# Single edits to a minibinder against a LytTr domain protein

The target was a LytTr DNA-binding domain-containing protein from *Mucilaginibacter*.

Target sequence: MKQLLNFGTDFSLGAEPDNKKIRLVIYKKDLELVCRKTTLMEIKRFLDSTEEKLFKGRLQLLKDHDHILIKAKNEVAGITTRQALYNYLASVS

Starting binder sequence: QNIFNQSEANFKQLFAPLGPRIARKQYRIYLKFKRGKISAKRALRRALRLLKRAKRRLEKRGAPREAIVTARLLIMAVKMDLAD

Predicted structure:
Amino acid sequence: MKQLLNFGTDFSLGAEPDNKKIRLVIYKKDLELVCRKTTLMEIKRFLDSTEEKLFKGRLQLLKDHDHILIKAKNEVAGITTRQALYNYLASVS
Amino acid sequence: QNIFNQSEANFKQLFAPLGPRIARKQYRIYLKFKRGKISAKRALRRALRLLKRAKRRLEKRGAPREAIVTARLLIMAVKMDLAD
Repeated sequence: MKQLLNFGTDFSLGAEPDNKKIRLVIYKKDLELVCRKTTLMEIKRFLDSTEEKLFKGRLQLLKDHDHILIKAKNEVAGITTRQALYNYLASVS
Repeated sequence: QNIFNQSEANFKQLFAPLGPRIARKQYRIYLKFKRGKISAKRALRRALRLLKRAKRRLEKRGAPREAIVTARLLIMAVKMDLAD
């Protein structure tokens, strides 16, 4: 059973190990919509910074203080918090 | 493609933290776009203008932080859609 971060929408976020990196995946109704390879360090650095955007391309994170909007292709997958994302990533590491 | 390509249920949930009056105004734009009555670009420009007004009102009245943050994040998302 795959552990996912849900947004209360049709979308969810998954993180899968990929050697020393992770594969972030956005699912829509349990089907993979987009994915992106990254590192835990890159995400944590973004969360701890004042940067408002992370990633370029089909999966993007937009941040305002402690809230994160997740954009997949041109749809908004949902909004989560810094703490919820930290906790999720810790749980799958 | 743009924020209005979402399902009706997801769209309503996304805008709900802004309050019922603000959410209803955005929902009317969504309906006009889905019915083919306005273009994507016109819908985005109108939504952006109304979101900026809503954000200013929410900030001035000291609305809950969740509402203000939602407005700011949605403004960013709409601006990105317009830039495409």

All structures and binding effects described here were computed, and would need confirmation by experiment.

## R65→E

The predicted binding call for R65→E was essentially no change from the starting design, the initial baseline. In the binder's fourth helix, R65 had formed a salt bridge with target D66, whereas glutamate found no lasting partner. That bridge therefore appeared dispensable.

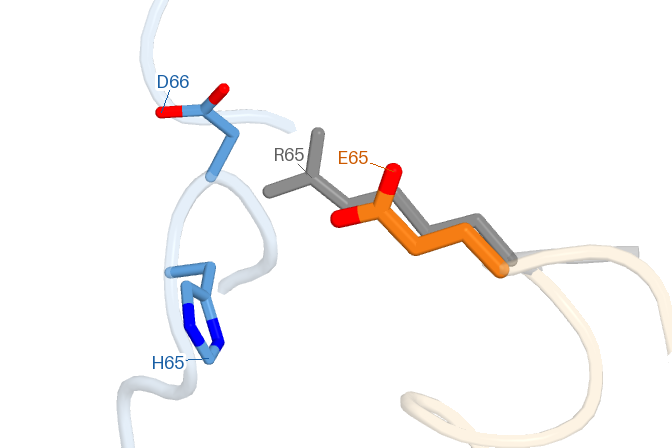
R65→E, with the old side chain in gray, the new one in orange, and target H65 and D66 in blue. Here and below, any dashes link polar atoms that lie close in one sampled model; only those that persist from model to model count as bonds in the text.

## M80→W

With M80→W on the binder, predicted binding was far down against the baseline. This fourth-helix methionine had rested against target K53, Q60, L62 and K71. Tryptophan kept only K53 and L62, and binder L73 also lost contact with target L62. The rigid ring was probably too bulky for a site that accommodated a flexible chain.

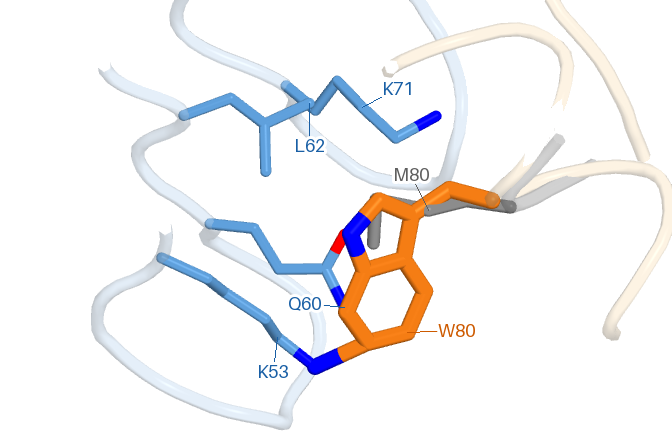
M80→W beside target K53, Q60, L62 and K71.

## D81→S

Swapping in D81→S was predicted to leave a weaker binder. The aspartate, late in the fourth helix, had formed a salt bridge with target K71, which the short, neutral serine only grazed. This charge pair seemed to matter more than the one at binder position 65.

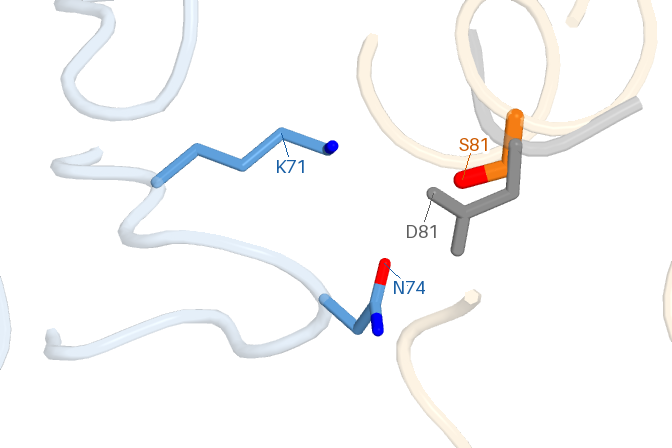
D81→S with target K71 and N74.

## L73→N

What L73→N produced was much weaker predicted binding. From the fourth helix, leucine had nestled among target strand residues L62, K63, D64, H67, L69 and I79. The candidate could not be placed reliably on the target, plausibly because a polar amide is costly to bury against leucine and isoleucine.

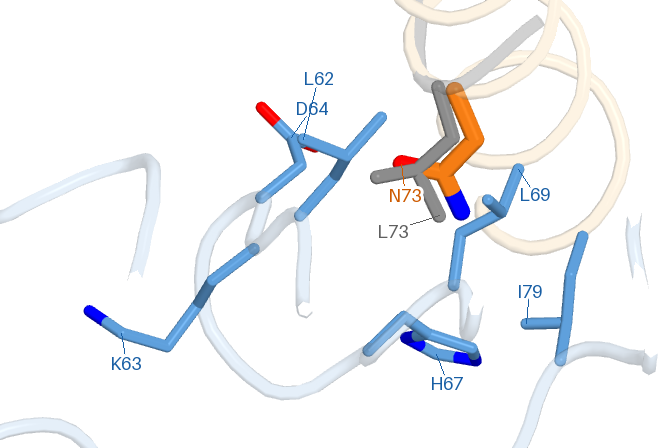
L73→N, overlaid on the earlier design's pose, with target L62, K63, D64, H67, L69 and I79.

## M76→N

Taken alone, M76→N was expected to bind far less tightly than the baseline. The fourth-helix methionine had lain against target E52, while asparagine merely brushed target L62. Despite new contacts elsewhere, binder Q6 lost its hydrogen bond to the target V76 backbone, and binder L73 and M80 lost some packing. A short polar residue here apparently unsettled the wider interface.

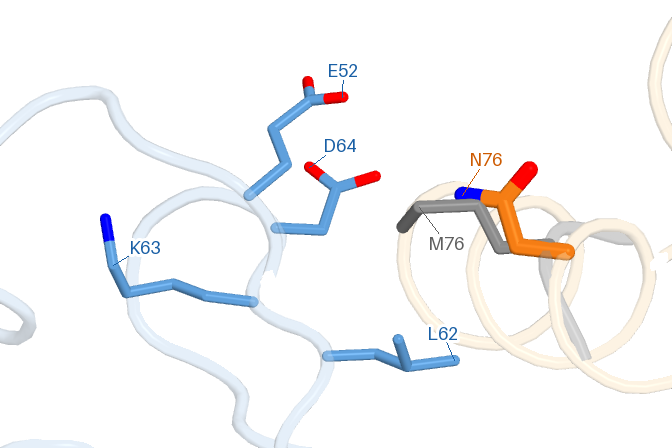
M76→N near target E52, L62, K63 and D64.

## V69→Y

For V69→Y, the computed verdict was no appreciable change. Tyrosine preserved this fourth-helix position's contact with target H67 and also reached target H65. Losses elsewhere, including the bridge from binder R65 to target D66 and the packing of binder L73 against target I79, may have offset the addition.

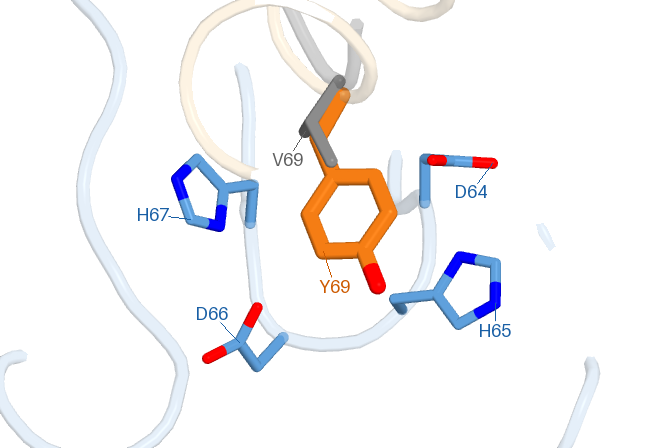
V69→Y with target D64, H65, D66 and H67.

## L73→I

L73→I on the binder sent predicted binding far below the baseline. Leucine's close fit against the target strands gave way to no trustworthy bound arrangement. Isoleucine is similarly hydrophobic but branches nearer the backbone, so the site appeared to select for shape as well as nonpolar character.

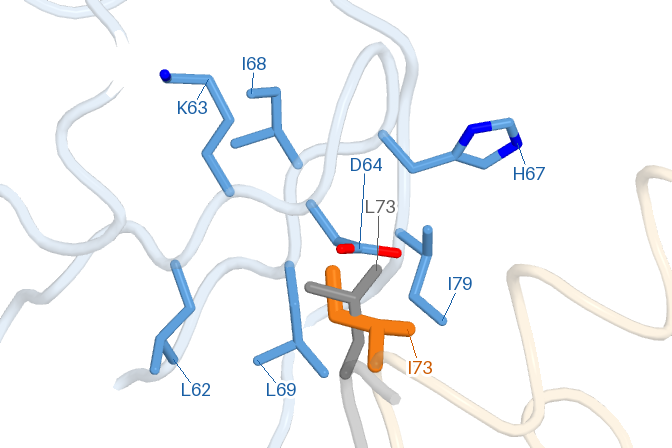
L73→I amid target L62, K63, D64, H67, I68, L69 and I79.

## M76→L

Introducing M76→L left the binder weaker in the prediction. Leucine leaned on target L62 in place of methionine's partner, target E52. The penalty was smaller than with asparagine, suggesting that hydrophobicity helped but that methionine's reach or flexibility also counted.

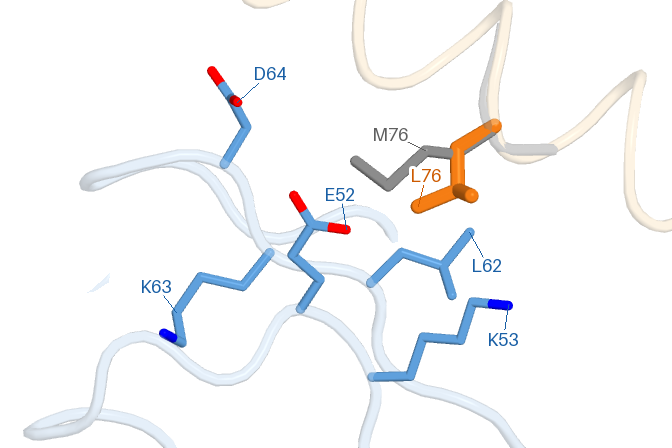
M76→L near target E52, K53 and L62.

## M80→A

The modelled result of M80→A was largely unaltered binding. Alanine gave up methionine's packing and made only glancing contact with target K71, while binder M76 took over from binder L73 against target L62. Read alongside the tryptophan candidate, this implied that position 80 tolerated lost volume much better than added bulk.

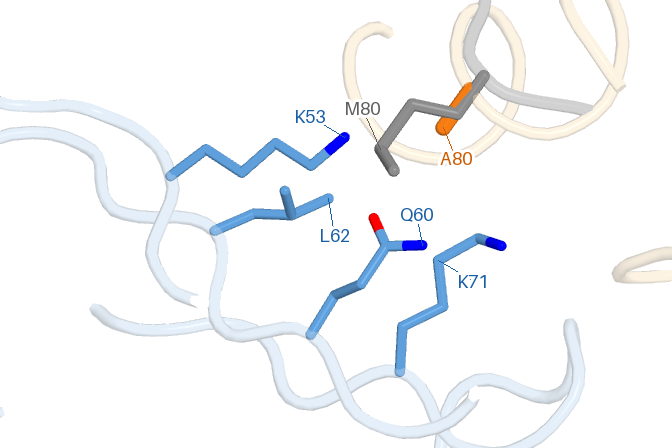
M80→A beside target K53, Q60, L62 and K71.

## V69→K

On its own, V69→K was predicted to bind much less tightly than the baseline. Valine had sat against target H67, but the lysine candidate had no dependable placement from which to read contacts. Since the large tyrosine had been tolerated, positive charge was a likelier cause than size alone.

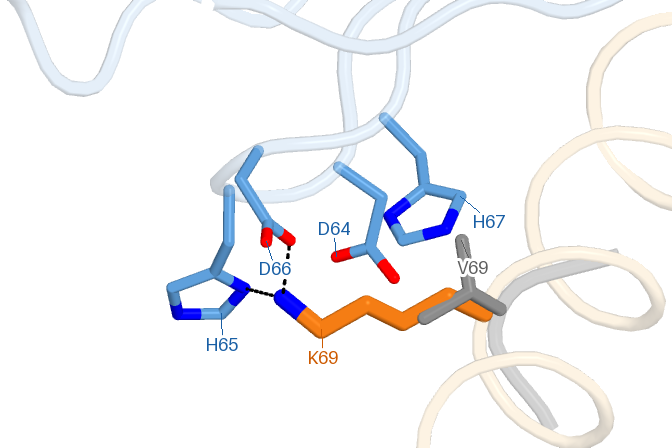
V69→K with target D64, H65, D66 and H67.

## L73→E

The computed call for L73→E was a large loss. No credible binding geometry emerged to replace leucine's contacts. In the original arrangement, glutamate would presumably have buried a charge against target L62, L69 and I79, close to the target's acidic D64.

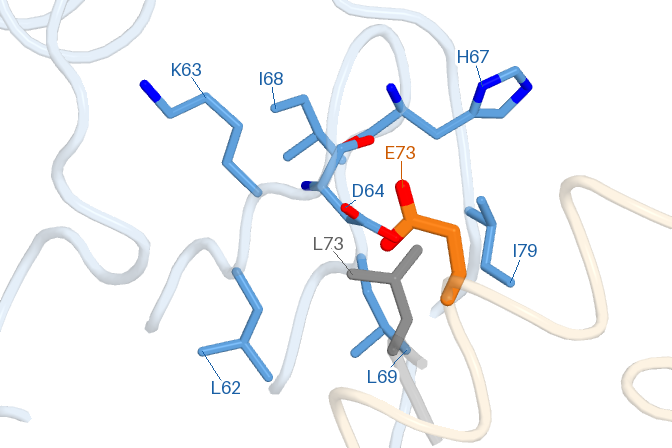
L73→E amid target L62, D64, H67, L69 and I79.

## N5→M

With N5→M on the binder, predicted binding stayed flat. In the binder's N-terminal loop, asparagine and methionine alike only skimmed target E75, so the added hydrophobic surface seemingly had little to settle against.

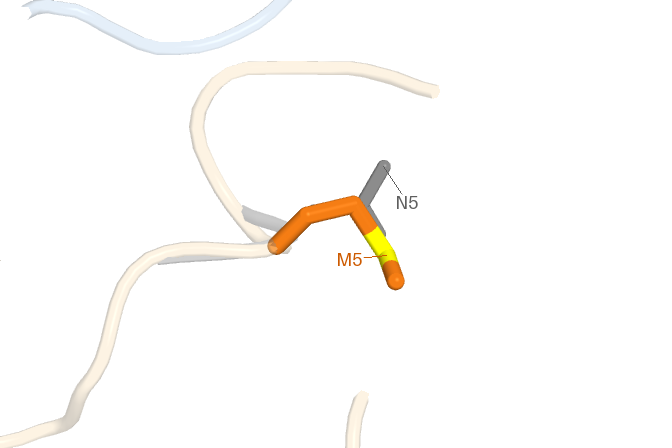
N5→M, with no target residue near enough to draw.

## A77→V

Swapping in A77→V gave a stronger predicted binder, which became the new baseline. From the fourth helix, alanine had scarcely reached target L62, L69, K71 and V76. Valine packed against target L69 and V76, probably by filling a small hydrophobic gap with its extra methyl groups. Binder R65 and M76 also gained contacts with target H65 and L62, respectively, while binder M80 parted from target K53.

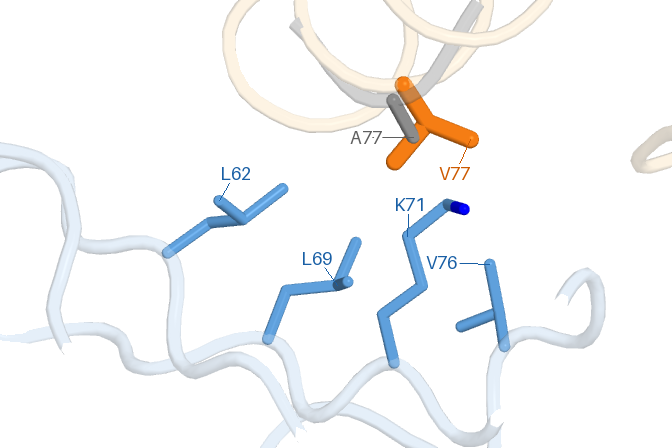
A77→V facing target L62, L69, K71 and V76.

## I3→T

What I3→T produced on this new baseline was weaker computed binding. In the N-terminal loop, isoleucine had covered target V76, whereas threonine made only faint contact with target N74. The smaller, more polar residue likely gave up useful hydrophobic burial.

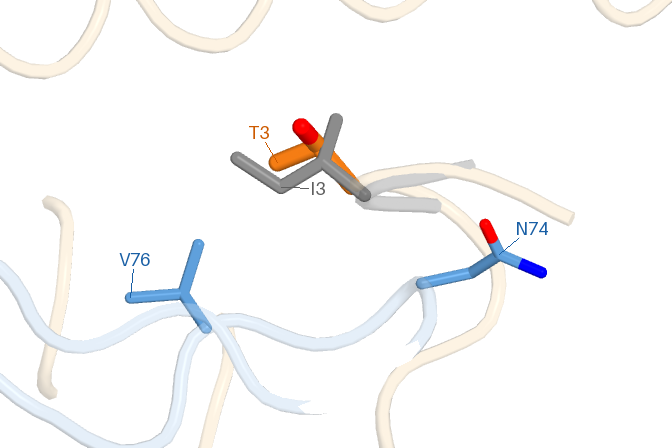
I3→T with target N74 and V76.

## V69→A

As a single further edit, V69→A was expected to tighten binding, and it joined A77→V in the baseline. Valine had by then contacted target D64 and H67. Alanine retained H67, and neighboring binder T70 gained packing against target I79. A smaller side chain may have let the helix seat more favorably, an opportunity that neither tyrosine nor lysine would have offered.

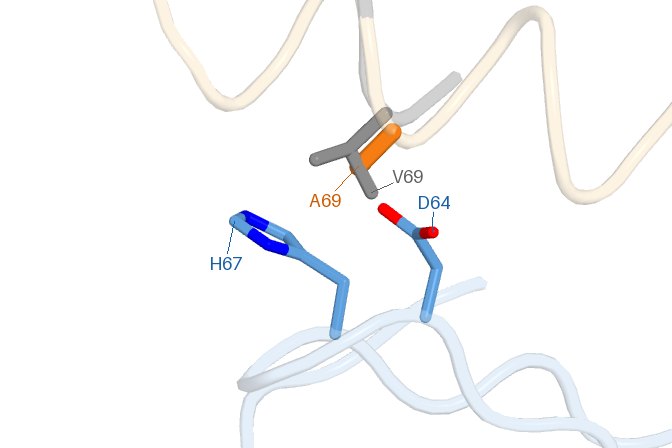
V69→A beside target D64 and H67.

## E66→L

The predicted verdict on E66→L was no real change from the updated baseline. At this fourth-helix position, both glutamate and leucine lay at the fringe of target H67, apparently too peripheral for charge or hydrophobicity to matter.

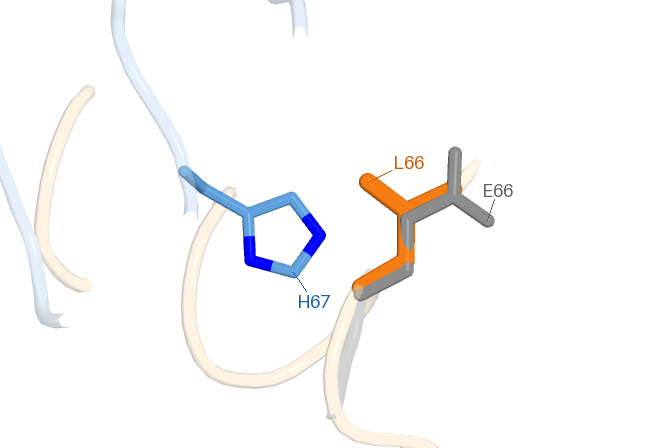
E66→L near target H67.

## D84→Q

D84→Q on the binder left modelled binding about level. The C-terminal aspartate had no persistent target partner, and glutamine approached target K71 and N74 only marginally, consistent with a chain end that contributed little.

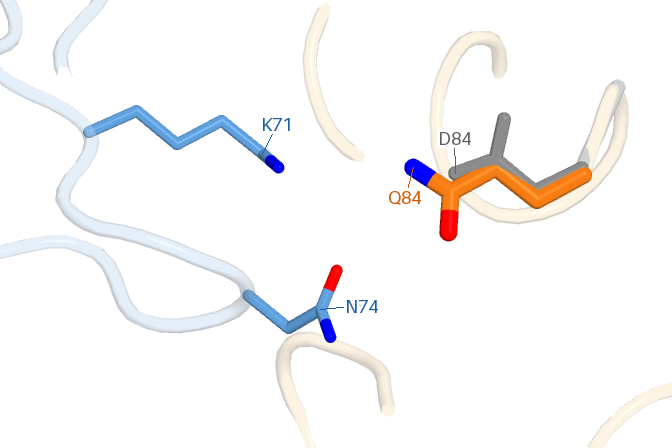
D84→Q with target K71 and N74.

## K41→R

Introducing K41→R was predicted to give a roughly equivalent binder. Neither residue engaged the target from this position in the third helix. Binder Q13 lost its hydrogen bond to the target G8 backbone, a change that the local contacts did not explain.

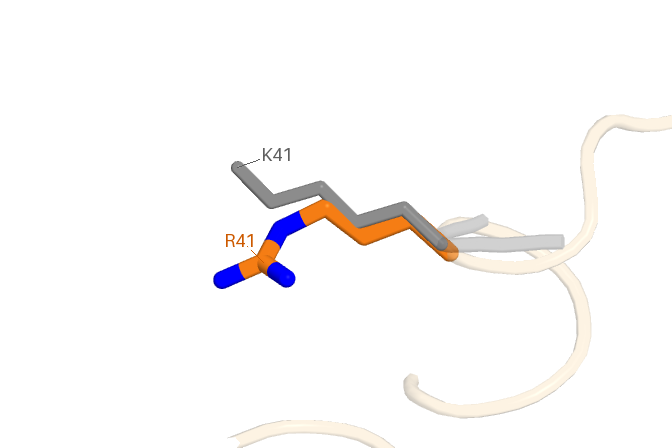
K41→R, with no target residue within drawing range.

## Q6→E

The computed effect of Q6→E was practically unaltered binding, and the baseline stood. In the N-terminal loop, glutamine had rested on target E75 and hydrogen-bonded to the target V76 backbone. Glutamate formed a salt bridge with target K28 but lay near the like charge of E75. Binder F4 and N5 now hydrogen-bonded to the V76 backbone, while binder I3 lost its packing and binder Q13 its hydrogen bond. These gains and losses plausibly cancelled.

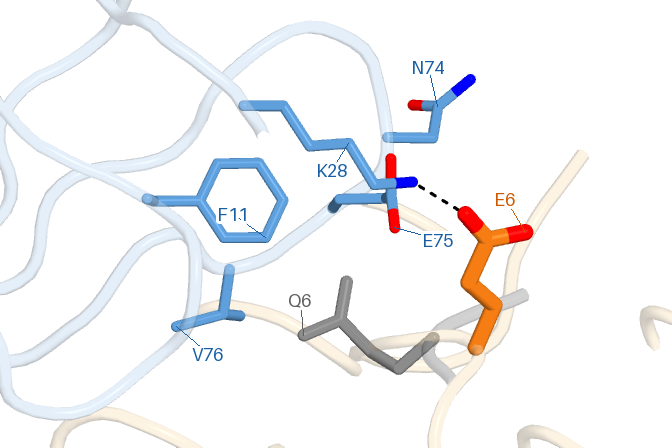
Q6→E among target F11, K28, N74, E75 and V76.

## A77→V + V69→A

The best design overall carried A77→V + V69→A. It was predicted to bind far better than the starting design, with a confidently modelled interface.

Final binder sequence: QNIFNQSEANFKQLFAPLGPRIARKQYRIYLKFKRGKISAKRALRRALRLLKRAKRRLEKRGAPREAIATARLLIMVVKMDLAD

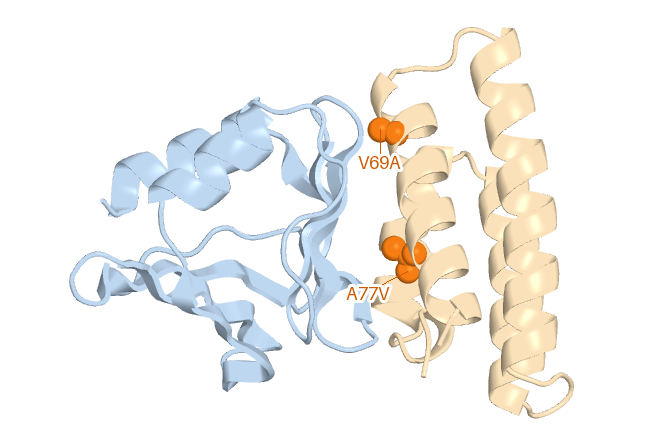
The final complex, with the target in pale blue, the binder in pale orange, and the side chains of A77→V + V69→A as orange spheres.

## What the predictions favored

The predictions favored a closely fitted fourth helix lying across the target's strands around L62, L69, V76 and I79. On the binder, position 73 called for leucine, with even isoleucine heavily penalized. Position 77 did better with valine than alanine, position 69 did best with alanine, and position 76 preferred the long, flexible methionine. Binder D81, opposite target K71, and the hydrophobic binder I3, against target V76, were also worth keeping. Binder R72 formed a salt bridge with target D64, and binder L14 contacted target V76 and I79, but neither was tested by an edit.

The edits tried at binder positions 5, 6, 41, 65, 66 and 84 made little predicted difference, as did alanine at 80. The changes to avoid were polar or β-branched residues at 73, shorter side chains at 76, lysine at 69, a bulky ring at 80, a small polar residue at 3, and removal of the acid at 81.